# Reading an antibody interface with D-alanine–poly(phosphoribitol) ligase subunit 2

The target is bacterial D-alanine–poly(phosphoribitol) ligase subunit 2: MDELLEILEDIKPNVDFKTCTDLIDGGYLDSFDILSIVSELNDAFGVEISPVDIVPGNFNSADALWKMVQRLGDD

The starting binder is an antibody Fv: VH: EVQLLESGGGLVQPGGSLRLSCAASGFTGGSLLLGWVRQAPGKGLEWVSSIITGLDSTYYADSVKGRFTISRDNSKNTLYLQMNSLRAEDTAVYYCAKAEVVGRGQYFAYWGQGTLVTVSS VL: DIQMTQSPSSLSASVGDRVTITCRASQYISIYLNWYQQKPGKAPKLLIYSASTLQSGVPSRFSGSGSGTDFTLTISSLQPEDFATYYCQQGLIPTTTFGQGTKVEIK

Backbone model:
Amino acid sequence: MDELLEILEDIKPNVDFKTCTDLIDGGYLDSFDILSIVSELNDAFGVEISPVDIVPGNFNSADALWKMVQRLGDD
Amino acid sequence: EVQLLESGGGLVQPGGSLRLSCAASGFTGGSLLLGWVRQAPGKGLEWVSSIITGLDSTYYADSVKGRFTISRDNSKNTLYLQMNSLRAEDTAVYYCAKAEVVGRGQYFAYWGQGTLVTVSS
Amino acid sequence: DIQMTQSPSSLSASVGDRVTITCRASQYISIYLNWYQQKPGKAPKLLIYSASTLQSGVPSRFSGSGSGTDFTLTISSLQPEDFATYYCQQGLIPTTTFGQGTKVEIK
């Protein structure tokens, strides 16, 4: 979780990832932000985020992103 | 292994239309950033269009904006380029390419062999 | 729109020579500069991404350096198979731009 927050804050430092729950729906992340996040999470956590995973339910908050990463790591 | 294969090139008159296809294979979990790059005979490389799959976000070079449409069929793992209102300067070999992203950068890690489009009367 | 300018446009060199190709961006692009090799009739092949990171399978005689606006591709000891055209590409923004290319000819 702490490593995930560091990645997010490095990509988009002007967003409060600890509190925001509409990262996609609220327009806080653009398409390149999302692509960068996918790349960094895949590398950092050894998972493979695919196009079907890129939905608001997985991307609208740091908590949702973390749950997605844990689920993909579980196999 | 990653494989990209273009098809659909050919001879077309100015003002005409053509649809290019790129069959993709060897991608675990699918590809997130795909694009088209063209090369006119004897000239350098020119980026044409890209799509971020899953998000359906599309990007175009100014020279083709409004005339070309990039799209993808997830069920067939196929990338398309619909080219309308073709002009002589669109004559080129068209490559399909898969981009990778690191930080805020992109690079085309995998390329097809290309398909030739000739726009001539 | 970011313009990418390569120097030289072409060069001739002997096997074993050290070859240097430069690329300059019209605007700051950090390290987001890539290098490609293209042989006649073939698709481009990625050599280096993020200015200096060598793509898997690329010989170690290829190296890249630079940041900001000025970048260099170096071939430390030119081999006969290195006859090709080399392109730089900026990848920082959603639209990307290639340099005009540098043709390397082997004497």

The target site is mostly helical, with E48, I49, S50 and I54 supplied by loops. It mixes nonpolar side chains, including I11, F32, I34, L35, V38 and P51, with the serines S31, S36 and S39 and the acids D10 and E40.

All structures and binding outcomes here are computed predictions, not laboratory measurements. Numbering runs sequentially along each chain and follows no antibody scheme. Each step edits the incumbent, the best design so far, and is judged against it.

## Heavy-chain CDR-H2 and CDR-H1

Step 1 is heavy-chain T to Y at position 53, in CDR-H2; predicted affinity roughly matches the incumbent's. The starting design cannot be placed reliably on the target, so the threonine has no contacts to compare. The tyrosine lies against target P51. Aromatic rings often pair well with proline, but this pairing brings no clear benefit, and the threonine stays.

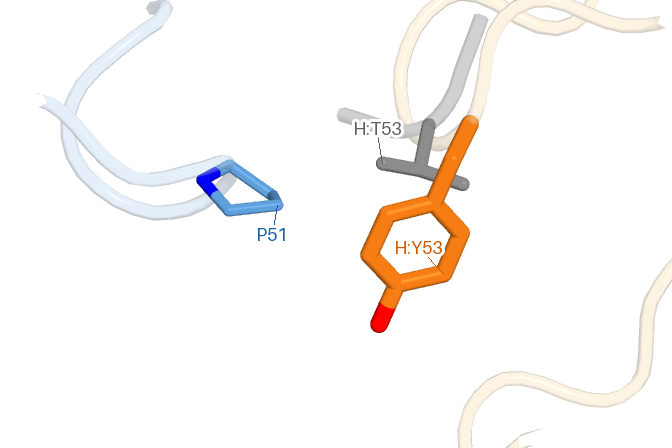
Heavy-chain T to Y at position 53 beside target P51, with the old side chain gray, the new one orange and target residues blue. In every panel, a dashed line is a polar contact in that particular model; some don't hold up in repeat predictions, and the text doesn't count them.

In step 2, heavy-chain I to H at position 52 probably leaves the binder holding the target less tightly. A branched hydrocarbon in CDR-H2 gives way to a polar ring. Neither design has a trustworthy placement, so contacts cannot explain the decline. The edit is dropped.

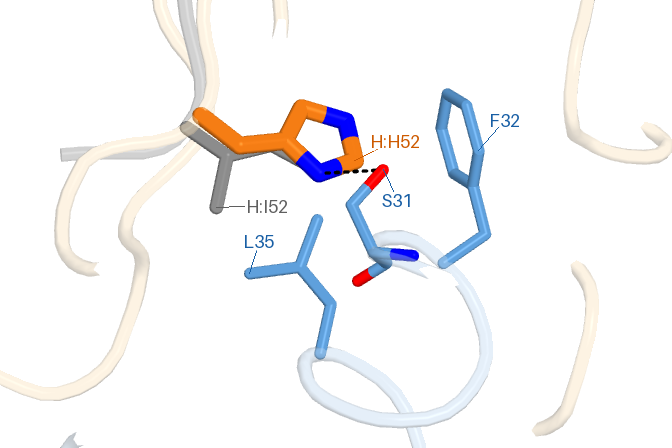
Heavy-chain I to H at position 52, with target S31, F32 and L35.

Following step 3, heavy-chain L to I at position 33, the target is expected to be bound worse than by the incumbent. This CDR-H1 edit preserves size and hydrophobicity while moving the branch point nearer the backbone. Shape may therefore matter here, although the complex remains too uncertain to show how. The leucine is retained.

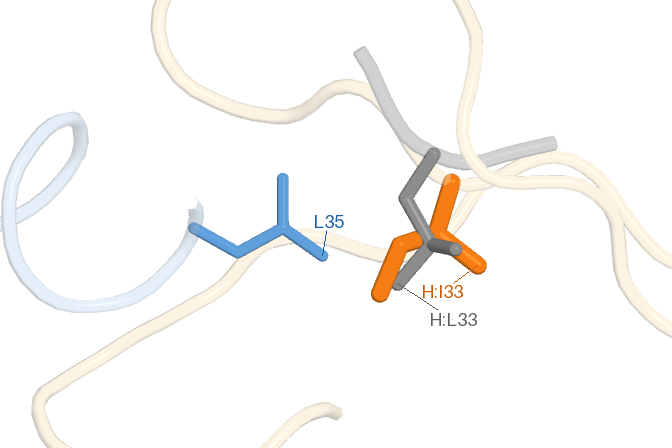
Heavy-chain L to I at position 33, with target L35.

## Light-chain CDR-L3

Step 4 is light-chain I to G at position 93; predicted affinity rises far above the incumbent's. The previously uncertain complex now has a defined arrangement, in which the glycine only grazes target F32. So faint a contact is unlikely to explain so large a gain. More plausibly, removing the isoleucine relieves crowding, or glycine lets the loop adopt a better backbone shape. This variant becomes the incumbent.

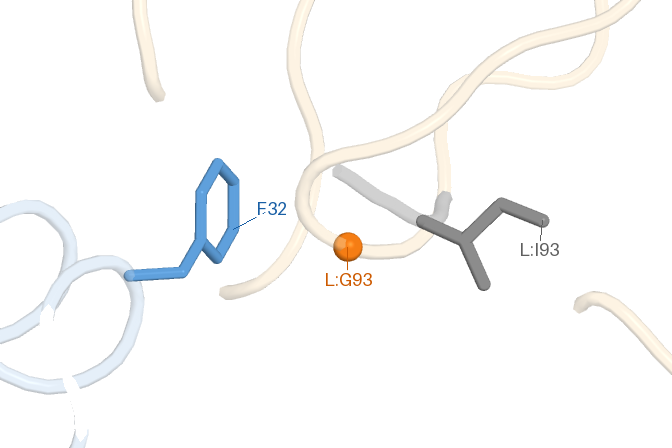
Light-chain I to G at position 93, with target F32.

## Heavy-chain CDR-H1 and CDR-H3

In step 5, heavy-chain L to H at position 32 is predicted to tighten binding. The CDR-H1 leucine rests against target L35, P51 and I54, whereas the histidine keeps no stable contact with the target. Meanwhile, heavy-chain V101 in CDR-H3 gains packing against target S36. Giving up hydrophobic contacts usually costs something, so the benefit may be indirect, with the loops settling differently once the leucine is gone. The edit is carried forward.

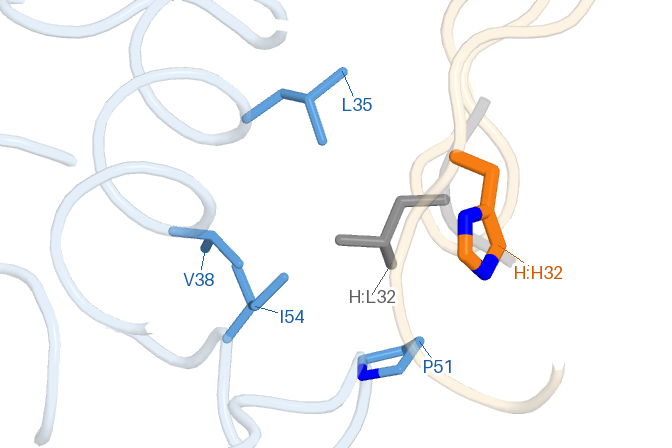
Heavy-chain L to H at position 32, with target L35, V38, P51 and I54.

After step 6, heavy-chain T to R at position 28, the target is expected to be bound about as well as by the incumbent. The CDR-H1 threonine just brushes target E48, while the arginine lies against it and forms a salt bridge. The attraction may be offset by the cost of removing water from the charges and restraining a flexible side chain. The incumbent stands.

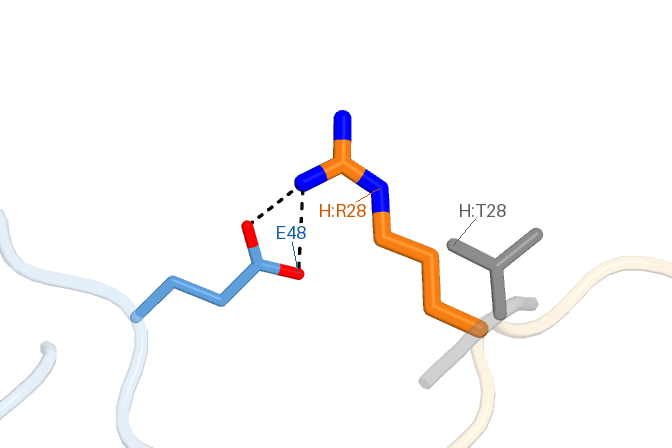
Heavy-chain T to R at position 28, with target E48.

Step 7 is heavy-chain T to Q at position 28; computed affinity is essentially unchanged. Glutamine loses even the light touch on target E48 and finds no lasting partner. Since neither strengthening nor losing this contact matters much, the position appears peripheral. The threonine stays.

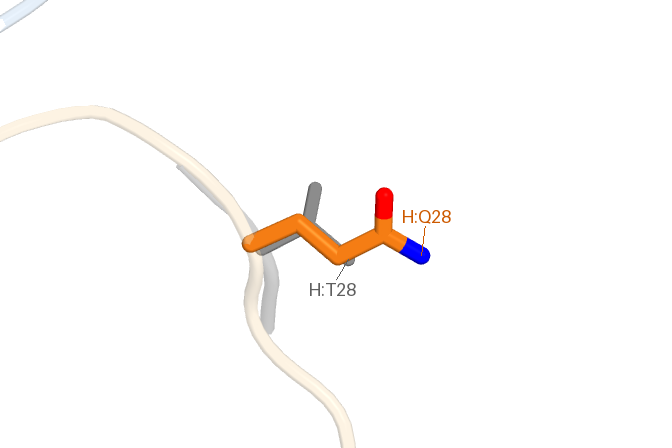
Heavy-chain T to Q at position 28, with no target residue near enough to draw.

In step 8, heavy-chain G to D at position 105 is predicted to weaken binding. The CDR-H3 glycine skims target F32, but the aspartate has no consistent target contact. Heavy-chain R104 gains a hydrogen bond to the backbone of target I11, evidently without making up the difference. The loop may need glycine's flexibility, or a charge may be unwelcome near the phenyl ring. The edit is discarded.

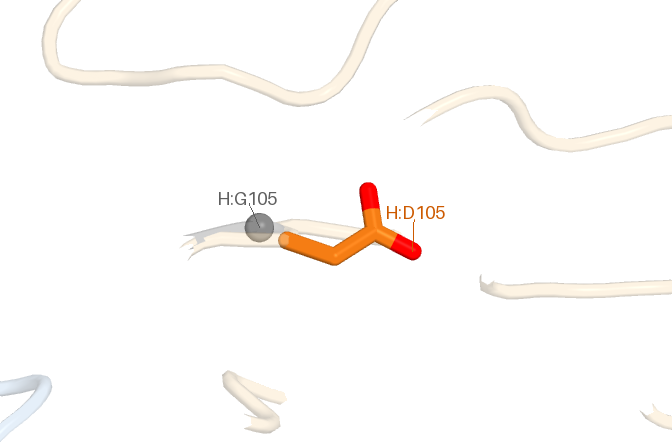
Heavy-chain G to D at position 105, with no target residue within drawing range.

Following step 9, heavy-chain S to I at position 31, the target is expected to be bound better than by the incumbent. The small CDR-H1 serine scarcely reaches target L35, P51 and I54. Isoleucine nestles against all of them and against target V38. Elsewhere, heavy-chain L33 gains packing with target L35, while heavy-chain Q106 loses its packing with target F32.

The likely gain comes from covering a nonpolar patch with a nonpolar side chain. Notice that heavy-chain L32 touches much the same patch before step 5, which suggests that it matters which position supplies the hydrophobic group. This variant is the new incumbent.

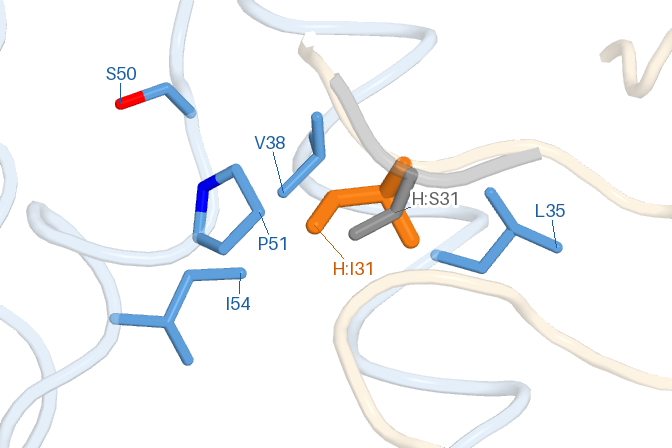
Heavy-chain S to I at position 31, with target L35, V38, S50, P51 and I54.

## Heavy-chain loops near the target's acidic residues

Step 10 is heavy-chain R to N at position 104, in CDR-H3; predicted affinity is about level with the incumbent's. Both residues sit against target I11, and asparagine adds a hydrogen bond to its backbone. A positive charge therefore seems dispensable here, at least when a smaller polar residue preserves the contact. The arginine remains.

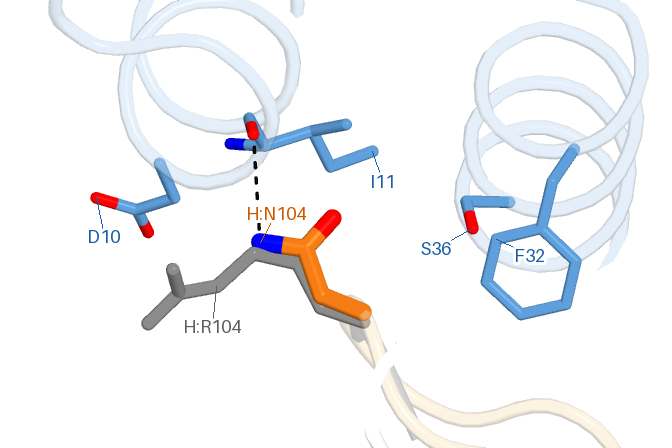
Heavy-chain R to N at position 104, with target D10, I11, F32 and S36.

In step 11, heavy-chain G to R at position 103 leaves modelled binding about as tight as before. This CDR-H3 glycine uses its backbone to hydrogen-bond with target S36 and E40. Arginine preserves those bonds, lies along target I7, D10 and E40, and forms salt bridges with both acids. Heavy-chain Q106 also regains its packing with target F32. As in step 6, the new charge pairs may only repay their own costs. The glycine is kept.

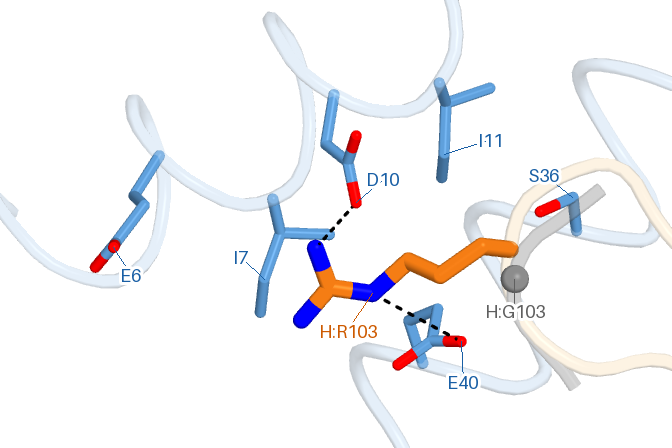
Heavy-chain G to R at position 103, with target E6, I7, D10, I11, S36 and E40.

After step 12, heavy-chain G to S at position 29, the target is predicted to be held about as well as by the incumbent. The CDR-H1 glycine has no persistent contact, and serine only just reaches target E48. Heavy-chain T28 now packs against that acid and hydrogen-bonds to it, but heavy-chain V101 loses its backbone hydrogen bond to target S39. These changes may cancel, and the edit is not adopted.

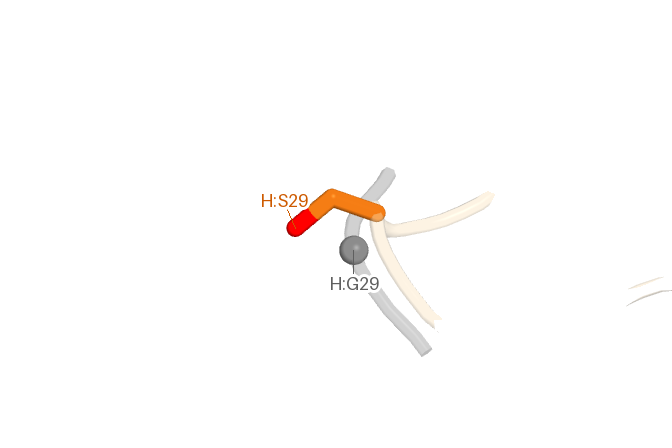
Heavy-chain G to S at position 29, with no target residue close enough to show.

Step 13 is heavy-chain R to F at position 104; predicted affinity falls far below the incumbent's. Arginine rests on target I11, but with phenylalanine the binder no longer has a reliable placement, so there are no new contacts to interpret. Given that asparagine is tolerated, the trouble is probably the rigid, nonpolar ring more than the lost charge. The edit is rejected.

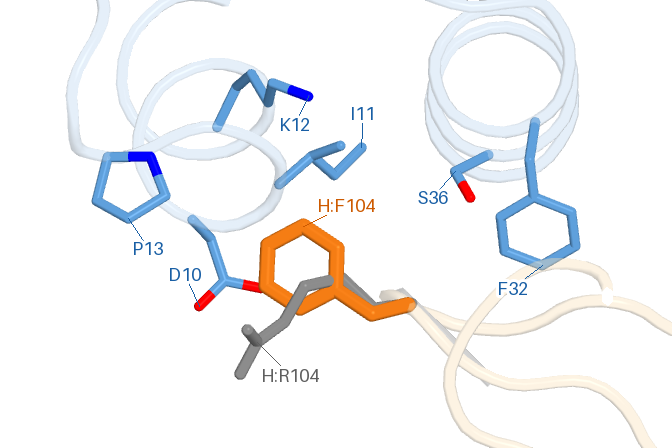
Heavy-chain R to F at position 104, laid onto the earlier design's pose, with target D10, I11, K12, P13, F32 and S36.

## Heavy-chain CDR-H2 and the edge of CDR-H1

In step 14, heavy-chain L to Y at position 55 is expected to leave binding about equally tight. The CDR-H2 leucine contacts target S31, I34 and I54. Tyrosine keeps the packing with target S31 and I34, gives up I54, and hydrogen-bonds to the backbone of target S31 and L35.

Its neighbours adjust too. Heavy-chain I31 exchanges target L35 for S50, heavy-chain Y59 gains a hydrogen bond to target S31, and heavy-chain I52 loses its packing there. This looks like an even trade of packing for hydrogen bonds, and the leucine stays.

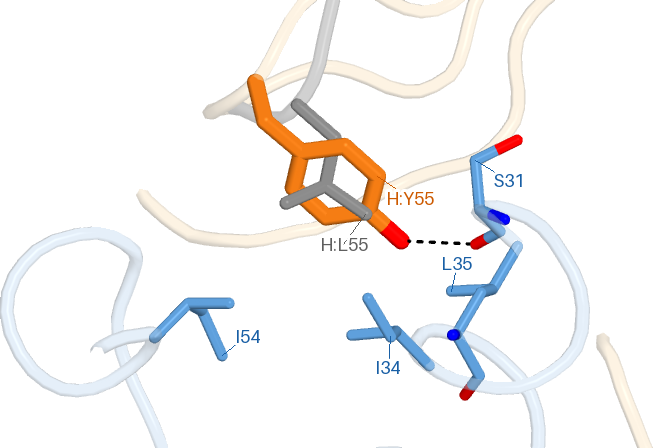
Heavy-chain L to Y at position 55, with target S31, I34, L35 and I54.

Following step 15, heavy-chain T to R at position 28, the target is predicted to be bound about as well as by the incumbent. This repeats step 6 with heavy-chain I31 now present. A glancing contact with target E48 again becomes a salt bridge without clear benefit, supporting the view that this position contributes little. The incumbent is unchanged.

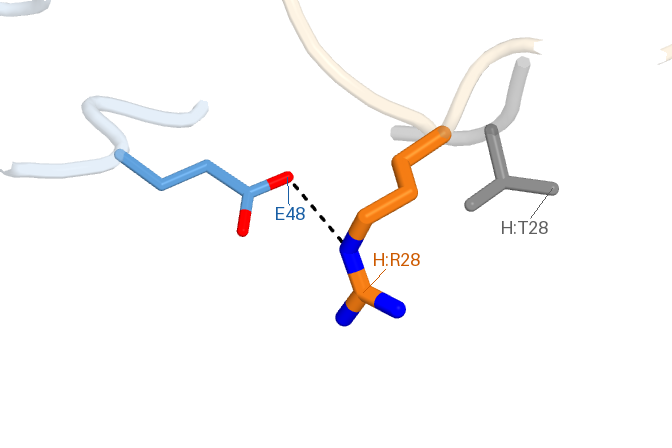
Heavy-chain T to R at position 28, shown with target E48.

## The whole interface

The best design is the incumbent from step 9, which is predicted to bind far better than the start. It carries light-chain I to G at position 93, heavy-chain L to H at position 32 and heavy-chain S to I at position 31, and its interface is modelled with confidence.

Its sequence is: VH: EVQLLESGGGLVQPGGSLRLSCAASGFTGGIHLLGWVRQAPGKGLEWVSSIITGLDSTYYADSVKGRFTISRDNSKNTLYLQMNSLRAEDTAVYYCAKAEVVGRGQYFAYWGQGTLVTVSS VL: DIQMTQSPSSLSASVGDRVTITCRASQYISIYLNWYQQKPGKAPKLLIYSASTLQSGVPSRFSGSGSGTDFTLTISSLQPEDFATYYCQQGLGPTTTFGQGTKVEIK

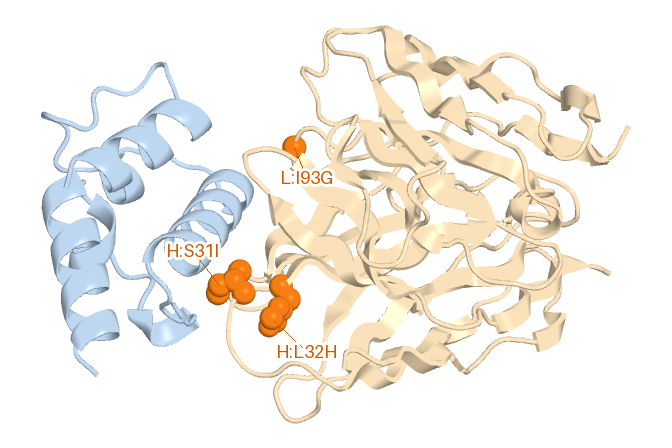
The whole final complex, with the target pale blue, the binder pale orange and the side chains that differ from the start as orange spheres.

The predictions favor nonpolar side chains over the patch around target F32 and L35. Heavy-chain I31, L33, I52, L55 and V101 cover this region, with light-chain P94 against target F32. Hydrogen bonds complete the fit, from heavy-chain S57 to target S31, from the heavy-chain V101 backbone to target S39, and from the heavy-chain G103 backbone to target S36 and E40. Heavy-chain S57 and V101 and light-chain P94 are never varied, so their roles rest on modelled contacts alone.

Around that core, the predictions favor glycine at light-chain position 93 and heavy-chain position 105, histidine over leucine at heavy-chain position 32, and arginine or asparagine at heavy-chain position 104. On the heavy chain, they argue against phenylalanine at 104 and aspartate at 105 and, in the uncertain starting complex, against histidine at 52 and isoleucine at 33. Added salt bridges to target D10, E40 or E48 are tolerated but bring no clear predicted gain.